# Side-chain replacements in a nanobody modeled against an anti-sigma factor antagonist

The target was an anti-sigma factor antagonist from Pseudonocardiaceae, possibly a single domain of the full protein. Its site was a largely helical surface mixing nonpolar, polar and charged side chains, and the binder was a 118-residue nanobody (VHH).

Target sequence: MTTATIDAENDGGHVLLRISGEIDLANASVVQDQIFTAIDNDAVRVSIDLTDVTYLDSSGLRVLFTLAGRLKVLQMELDLVVAPVSPVRRVLEMSGFEPLAAVREG

Starting nanobody: EVQLVESGGGLVQPGGSLRLSCAASDYIPDILLIGWYRQAPGKGREFVAAIILEIFPVYADSVKGRFTISRDNSKNTVYLQMNSLRAEDTAVYYCAAVRLGPRVSRYWGQGTQVTVSS

Predicted starting complex, target first:
């Protein structure tokens, strides 16, 4: 069974979500719901820490694109944290995600 | 095979306007992004504007408030309305599409030149 764990912190309008595990078709909708539940309507900036995500497929990409689009509408800033040499970073680069959010190394 | 064809580039004075068009040769299923990139001489290709998941318009900070991206669903065409043009906007503008399939696929048009000069 595909599993992912999400730990959320909220500090003065800055939401940090640390995600670990795997994201695929089996859990993508649940992960998406958990992310949006953790983001308060008064948030200004959202950081998603993906350094401990070991697998992310097309379903996971759709979650990230959805997040980027919705946060732009809500006028919230988005940044992602990825491991320096990771499959997740390579997938983000191939998909053309980088213009949608700052991508930093953790 | 999807082909993207740009049109609408040209020479314009600072403060002027242009409207770029990008027509796709075929329907593009499962689109993640369709929009515009640009490349100035001696620089890398940079993002300008796109429609994400067919519904979310997004813009580079440098063009917000001046450029508007839109789509004509009946003609399979994406437009970039460029207002208040500056010399810094001079570049070759490329239409790009990213679709989700067995592999993520990226398509580029051949580009259209936009020159902003007095």
């Amino acid at each position: 069974m595909t599993t992912a764990t999400i730990d959320a912190e909220n500090d003065g309008g800055h939401v940090l979500l640390r995600i670990s595990g795997e994201i695929d078709l089996a859990n993508a909708s649940v992960v998406q719901d958990q992310i949006f539940t953790a983001i308060d309507n008064d948030a200004v900036r959202v950081s998603i820490d993906l350094t401990d995500v070991t697998y992310l497929d097309s379903s996971g990409l759709r979650v990230l694109f959805t997040l980027a689009g919705r946060l732009k509408v809500l006028q919230m800033e988005l940044d992602l944290v990825v491991a320096p040499v990771s499959p997740v970073r390579r997938v983000l680069e191939m998909s053309g995600f980088e213009p949608l959010a700052a991508v930093r190394e953790g | 095979e999807v082909q993207l064809v740009e049109s609408g580039g040209g020479l314009v004075q600072p403060g002027g306007s242009l409207r770029l068009s990008c027509a796709a040769s075929d329907y593009i299923p499962d689109i993640l992004l369709i929009g515009w990139y640009r490349q100035a001489p001696g620089k890398g290709r940079e993002f300008v504007a796109a429609i994400i998941l067919e519904i979310f318009p997004v813009y580079a900070d440098s063009v917000k408030g001046r450029f508007t991206i839109s789509r004509d669903n009946s003609k399979n065409t994406v437009y970039l309305q460029m207002n208040s043009l500056r010399a810094e906007d001079t570049a070759v503008y490329y239409c790009a599409a990213v679709r989700l399939g067995p592999r993520v696929s990226r398509y580029w048009g051949q580009g259209t030149q936009v020159t902003v000069s007095s």

The site spanned two stretches of the target, S58 to V73 and E93 to L100. Numbering runs sequentially along each chain rather than by an antibody convention, and all replacements were in the binder. Every structure and outcome here was computed, not measured, so statements about binding are predictions. Each step was made on, and compared with, the best design so far.

## The CDR3 loop

Step 1 introduced G101D at a binder glycine that had no steady contact with the target. The calculation disfavored it. The variant could not be placed on the target with confidence, so no contacts explain the result, although the loop may have depended on glycine's flexibility.

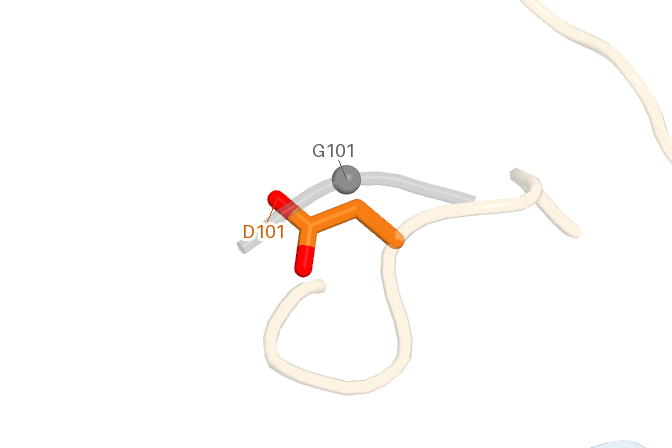
G101D laid onto the earlier design's pose, with no target residue near enough to draw; close-ups show old side chains in gray, new ones in orange and target residues in blue. Here and below, any dashes link polar atoms that lie close in one sampled model; the text follows the consensus of the predictions, so the two can differ.

Step 2 made L100Y, replacing a binder leucine that rested against target S58. The calculation was indifferent, and the starting design was retained. The tyrosine touched target S58 and R62 and hydrogen-bonded to R62. A bond to an exposed arginine competes with water, which may be why it brought no net gain.

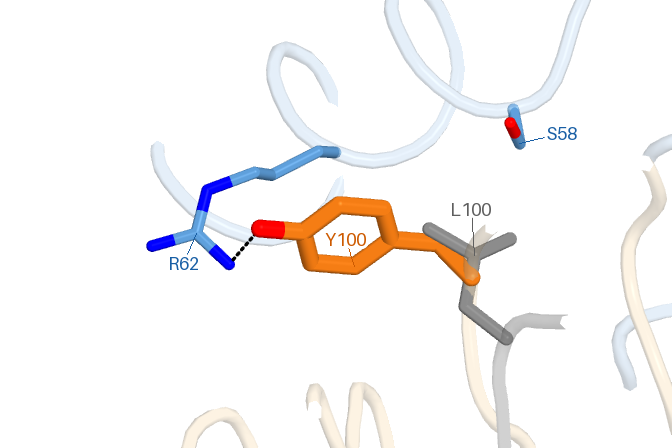
L100Y with target S58 and R62.

## CDR1 and CDR2 along the target helix

Step 3 combined L32M+F56Y. Binder L32 had packed against target F65, and binder F56 had lain over target G69, R70 and V73. The pair was neither favored nor disfavored and was not kept. M32 reached target R62 as well as F65, Y56 kept the phenylalanine's partners, and the backbone of binder G101 formed a hydrogen bond to target S58. These additions did not translate into a predicted advantage.

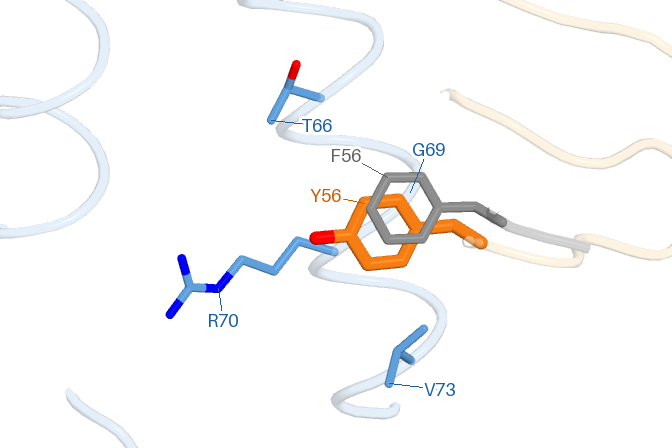
F56Y in step 3, with target T66, G69, R70 and V73.

Step 4 applied L32I+F56Y to the same two residues, the leucine on target F65 and the phenylalanine over target G69, R70 and V73. This pair was strongly favored by the calculation and became the best design so far. I32 packed against target R62 and F65, and Y56 against G69 and V73. Elsewhere, binder I52 gained target A68, binder L53 lost target F65, and the G101 backbone again bonded to target S58.

Steps 3 and 4 differed only at position 32, so isoleucine outperformed methionine alongside Y56. Both touched the same residues, but the more rigid, beta-branched isoleucine may have fitted at a smaller cost in flexibility. The contribution of F56Y itself was not isolated.

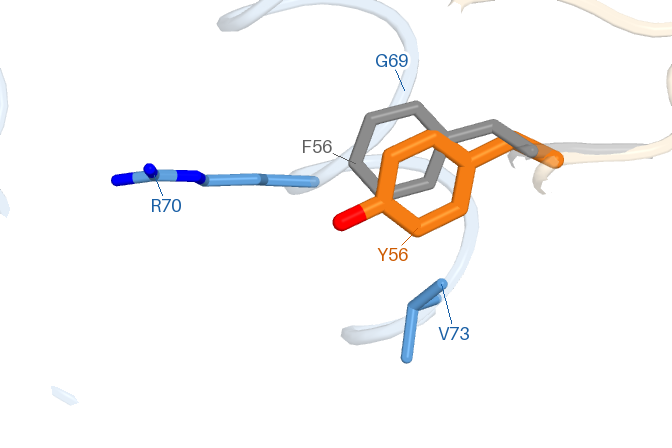
F56Y in step 4, with target G69, R70 and V73.

## CDR3 between target S58 and S95

In step 5, V104P replaced a binder valine that lay against target S95. It was disfavored and set aside. The proline kept S95 and added target L61, but binder L100 lost its contact with target S58. Proline's backbone constraint may have shifted the loop in this design.

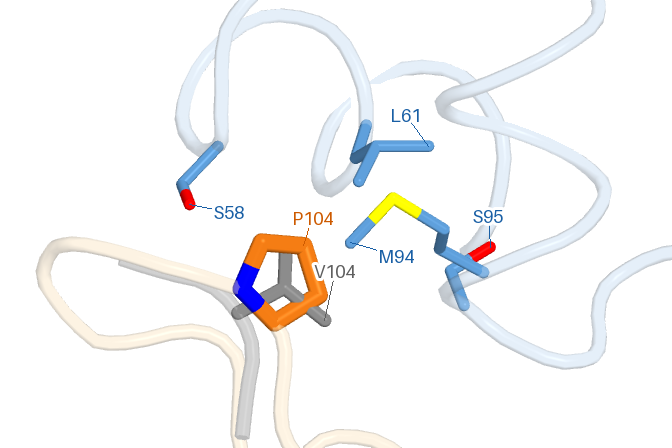
V104P with target S58, L61, M94 and S95.

Step 6 made G101D in the updated design, where the glycine's backbone hydrogen-bonded to target S58. The calculation preferred the glycine. D101 had no persistent target contact, binder L100 lost target S58, and binder I52 lost target A68 and G69. Together with step 1, this suggested that the loop accommodated aspartate poorly whether or not the hydrogen bond had been present.

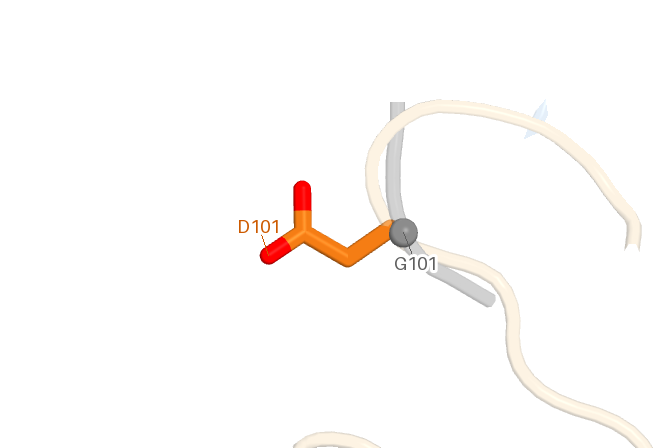
G101D in step 6, with no target residue near enough to draw.

Step 7, R106L, replaced a binder arginine that hydrogen-bonded to the backbone of target E93. The replacement was disfavored. Leucine only grazed target M94 and has no side-chain donor, so a polar contact was apparently exchanged for very little packing.

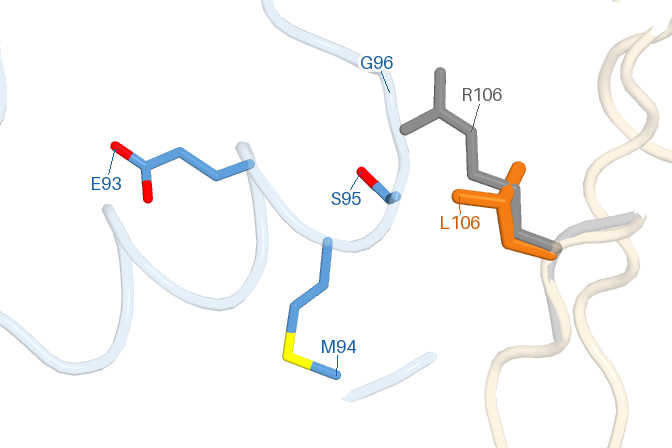
R106L with target E93, M94, S95 and G96.

Step 8 substituted the same arginine, with its bond to the target E93 backbone, by way of R106Y. The calculation strongly disfavored this variant, and R106 stayed. The tyrosine packed against target M94, but binder V104 lost target S95 and binder I52 lost target A68 and G69. Neither replacement at 106 reproduced the hydrogen bond, and the bulky ring may also have displaced the binder.

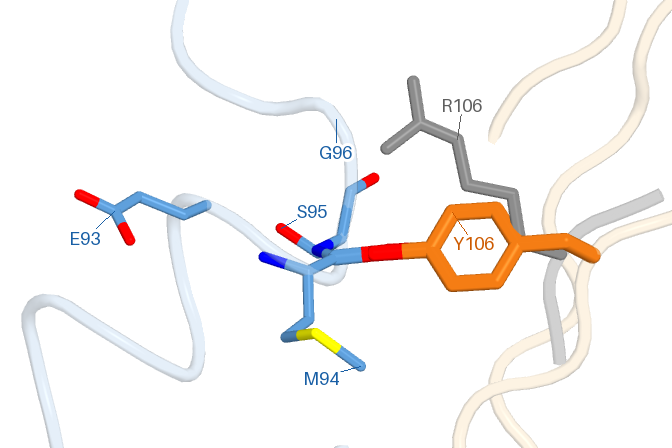
R106Y with target E93, M94, S95 and G96.

In step 9, V98L lengthened a binder side chain that contacted target S95. The longer residue was disfavored by the calculation. L98 reached target F65 in addition to S95, while binder L33 lost F65 and binder I52 lost target A68 and G69. The leucine probably crowded a surface that its neighbors already covered.

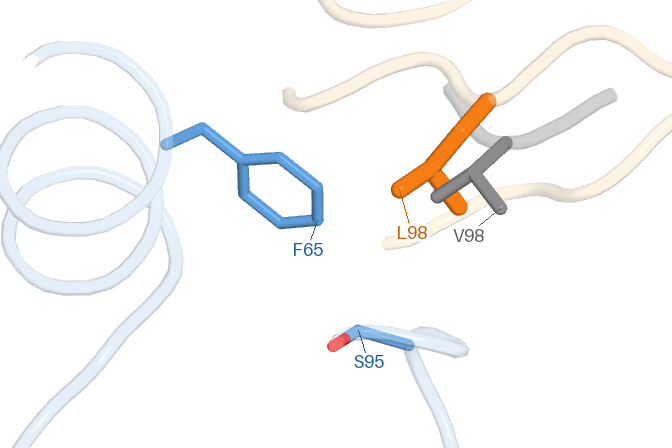
V98L with target F65 and S95.

## CDR2 over target F65 to V73

Step 10 introduced L53I, where the binder's leucine touched target T66. The calculation favored it, and it was carried forward in the best design so far. I53 packed against both T66 and target F65, restoring a contact lost in step 4. The two side chains are isomers, so the gain probably came from shape, with branching nearer the backbone suiting this part of the helix.

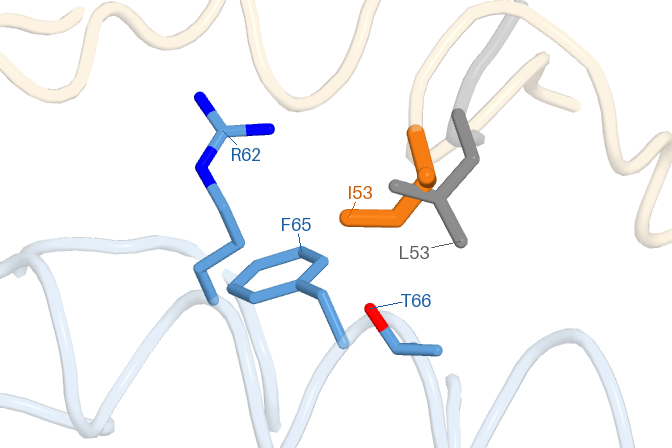
L53I with target R62, F65 and T66.

Step 11 made Y56N, replacing a binder ring that in this design covered target G69, R70 and V73. It was heavily disfavored. The asparagine made only a glancing contact with V73, and binder I52 lost target A68 and G69, although binder Y37 gained target P99. A helical glycine leaves a shallow hollow that a ring can cover, and the short, polar asparagine presumably could not do so.

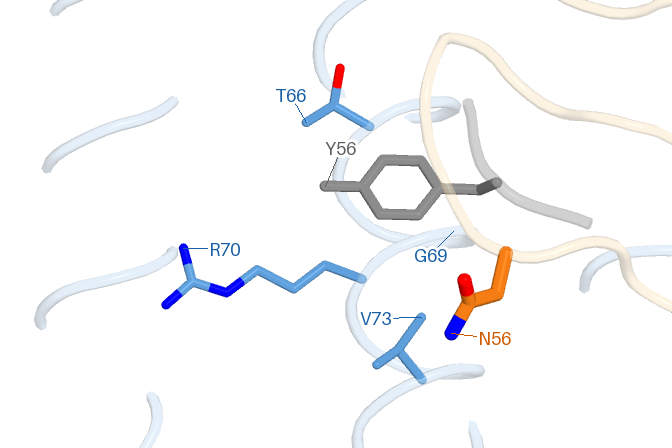
Y56N with target T66, G69, R70 and V73.

## The surface around target R62

Step 12, I32L, restored the starting residue in place of the binder isoleucine on target R62 and F65. The reversion was disfavored, and I32 was retained. Leucine touched the same two residues and binder D30 formed a salt bridge with target R62, but the bond from the binder G101 backbone to target S58 disappeared. This single replacement confirmed the predicted preference for isoleucine. Shape was the likelier cause than that bond alone, which had also been present with methionine in step 3.

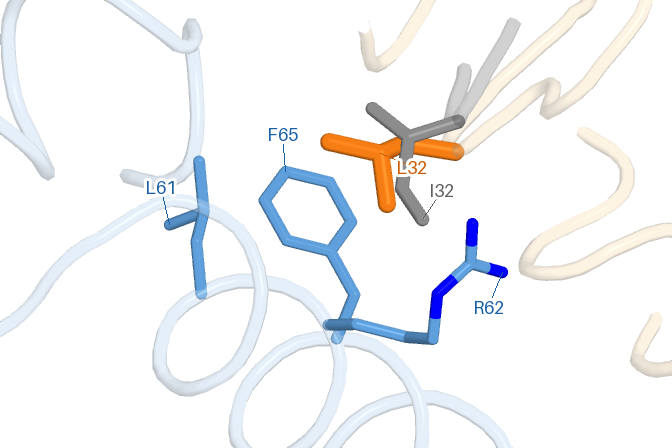
I32L with target L61, R62 and F65.

Step 13 combined I32L+L100F. Binder I32 had contacted target R62 and F65, and binder L100 now lay against target L61 and R62. The calculation disfavored the combination. L32 touched target L61, R62 and F65, while F100 touched S58 and R62. Because I32L was disfavored on its own, the loss could not be assigned to the phenylalanine, which evidently did not make up for it.

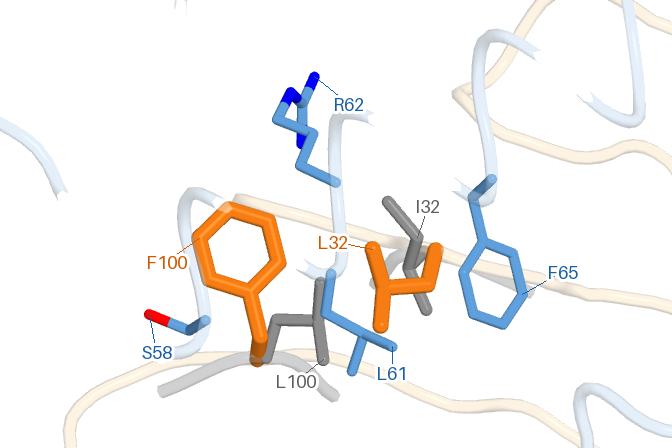
I32L+L100F with target S58, L61, R62 and F65.

## Binder positions 58, 53 and 104

In step 14, V58F enlarged a binder residue that packed against target K72 and target L100. The variant was favored by the calculation and became the best design so far. The ring kept both partners and extended over target A68 and G69, which binder I52 no longer touched. Those small residues probably left room for a broad nonpolar side chain to bridge the two stretches of the site.

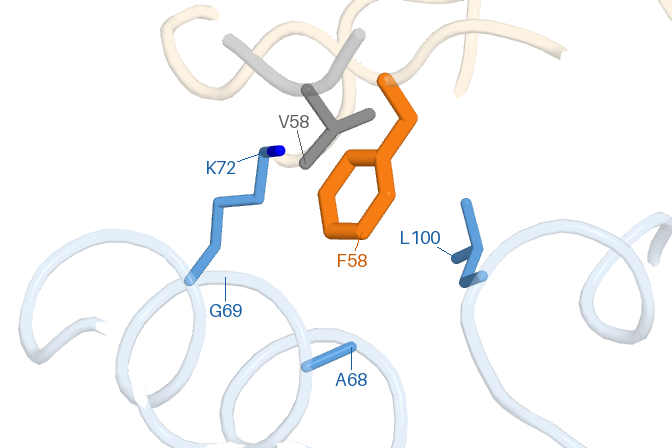
V58F with target A68, G69, K72 and L100.

Step 15 introduced F58P, replacing the binder ring that spanned target A68, G69, K72 and L100. The calculation disfavored it by a wide margin. No reliable pose emerged, so new contacts could not be assessed. Proline removes both the ring and a backbone NH, and may have distorted the binder's strand as well as uncovering the patch.

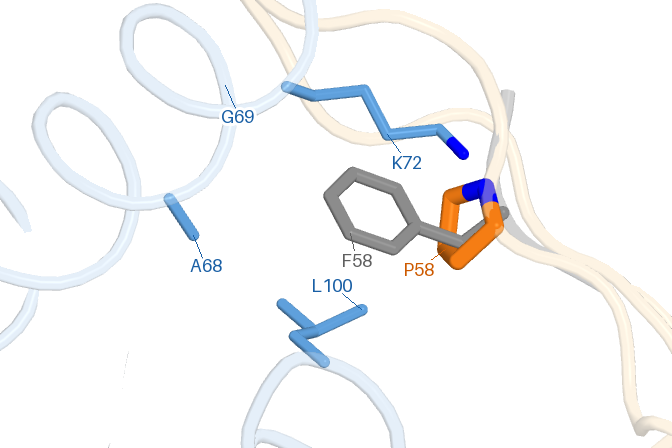
F58P laid onto the earlier design's pose, with target A68, G69, K72 and L100.

Step 16 paired I53L+V104P, at the binder isoleucine on target F65 and T66 and the binder valine on target S95. The calculation showed no clear preference, and the pair was not adopted. Both new residues kept their predecessors' partners. L53 and P104 had each fared worse than the alternative in earlier designs, and the contacts did not explain their tolerance here.

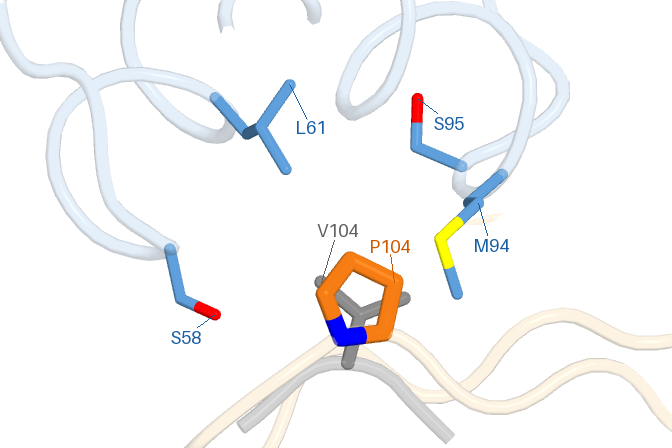
V104P in step 16, with target S58, L61, M94 and S95.

## The resulting interface

The best design overall came from step 14 and carried L32I+L53I+F56Y+V58F. It was strongly favored over the starting nanobody, and its interface was predicted with confidence.

Final nanobody: EVQLVESGGGLVQPGGSLRLSCAASDYIPDIILIGWYRQAPGKGREFVAAIIIEIYPFYADSVKGRFTISRDNSKNTVYLQMNSLRAEDTAVYYCAAVRLGPRVSRYWGQGTQVTVSS

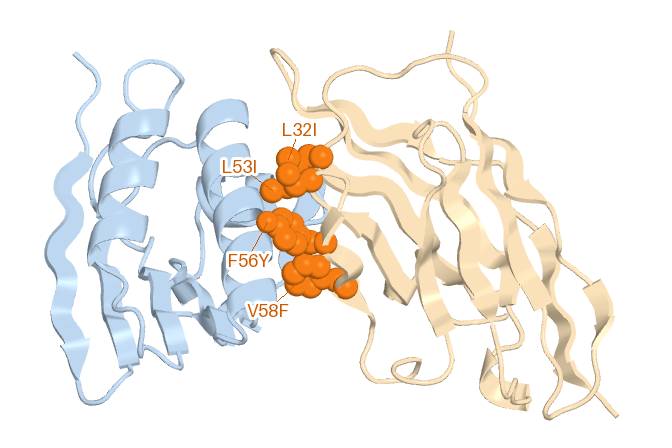
The whole final complex, with the target in pale blue, the binder in pale orange and the side chains that differ from the start as orange spheres.

Against this target, the predictions favored well-fitted nonpolar packing. Target F65 was the hub, contacted by binder I32, L33, I52 and I53. Isoleucine was preferred at 32 and, less consistently, at 53. The flat patch from target A68 to V73 suited aromatic rings at binder 56 and 58, while framework F47 covered target P99.

In CDR3, the predictions favored keeping valine at 98 and, with less certainty, at 104, both against target S95. They also favored glycine at 101 and arginine at 106, although the arginine's bond to target E93 was not among the final model's contacts. Binder L100 lay on target L61 and R62, and tyrosine there had offered no advantage.

The calculations argued against aspartate at binder 101, leucine at 98, leucine or tyrosine at 106, asparagine at 56 and proline at 58. An added hydrogen bond, salt bridge or packing partner was not enough by itself, particularly when neighboring residues lost their own contacts.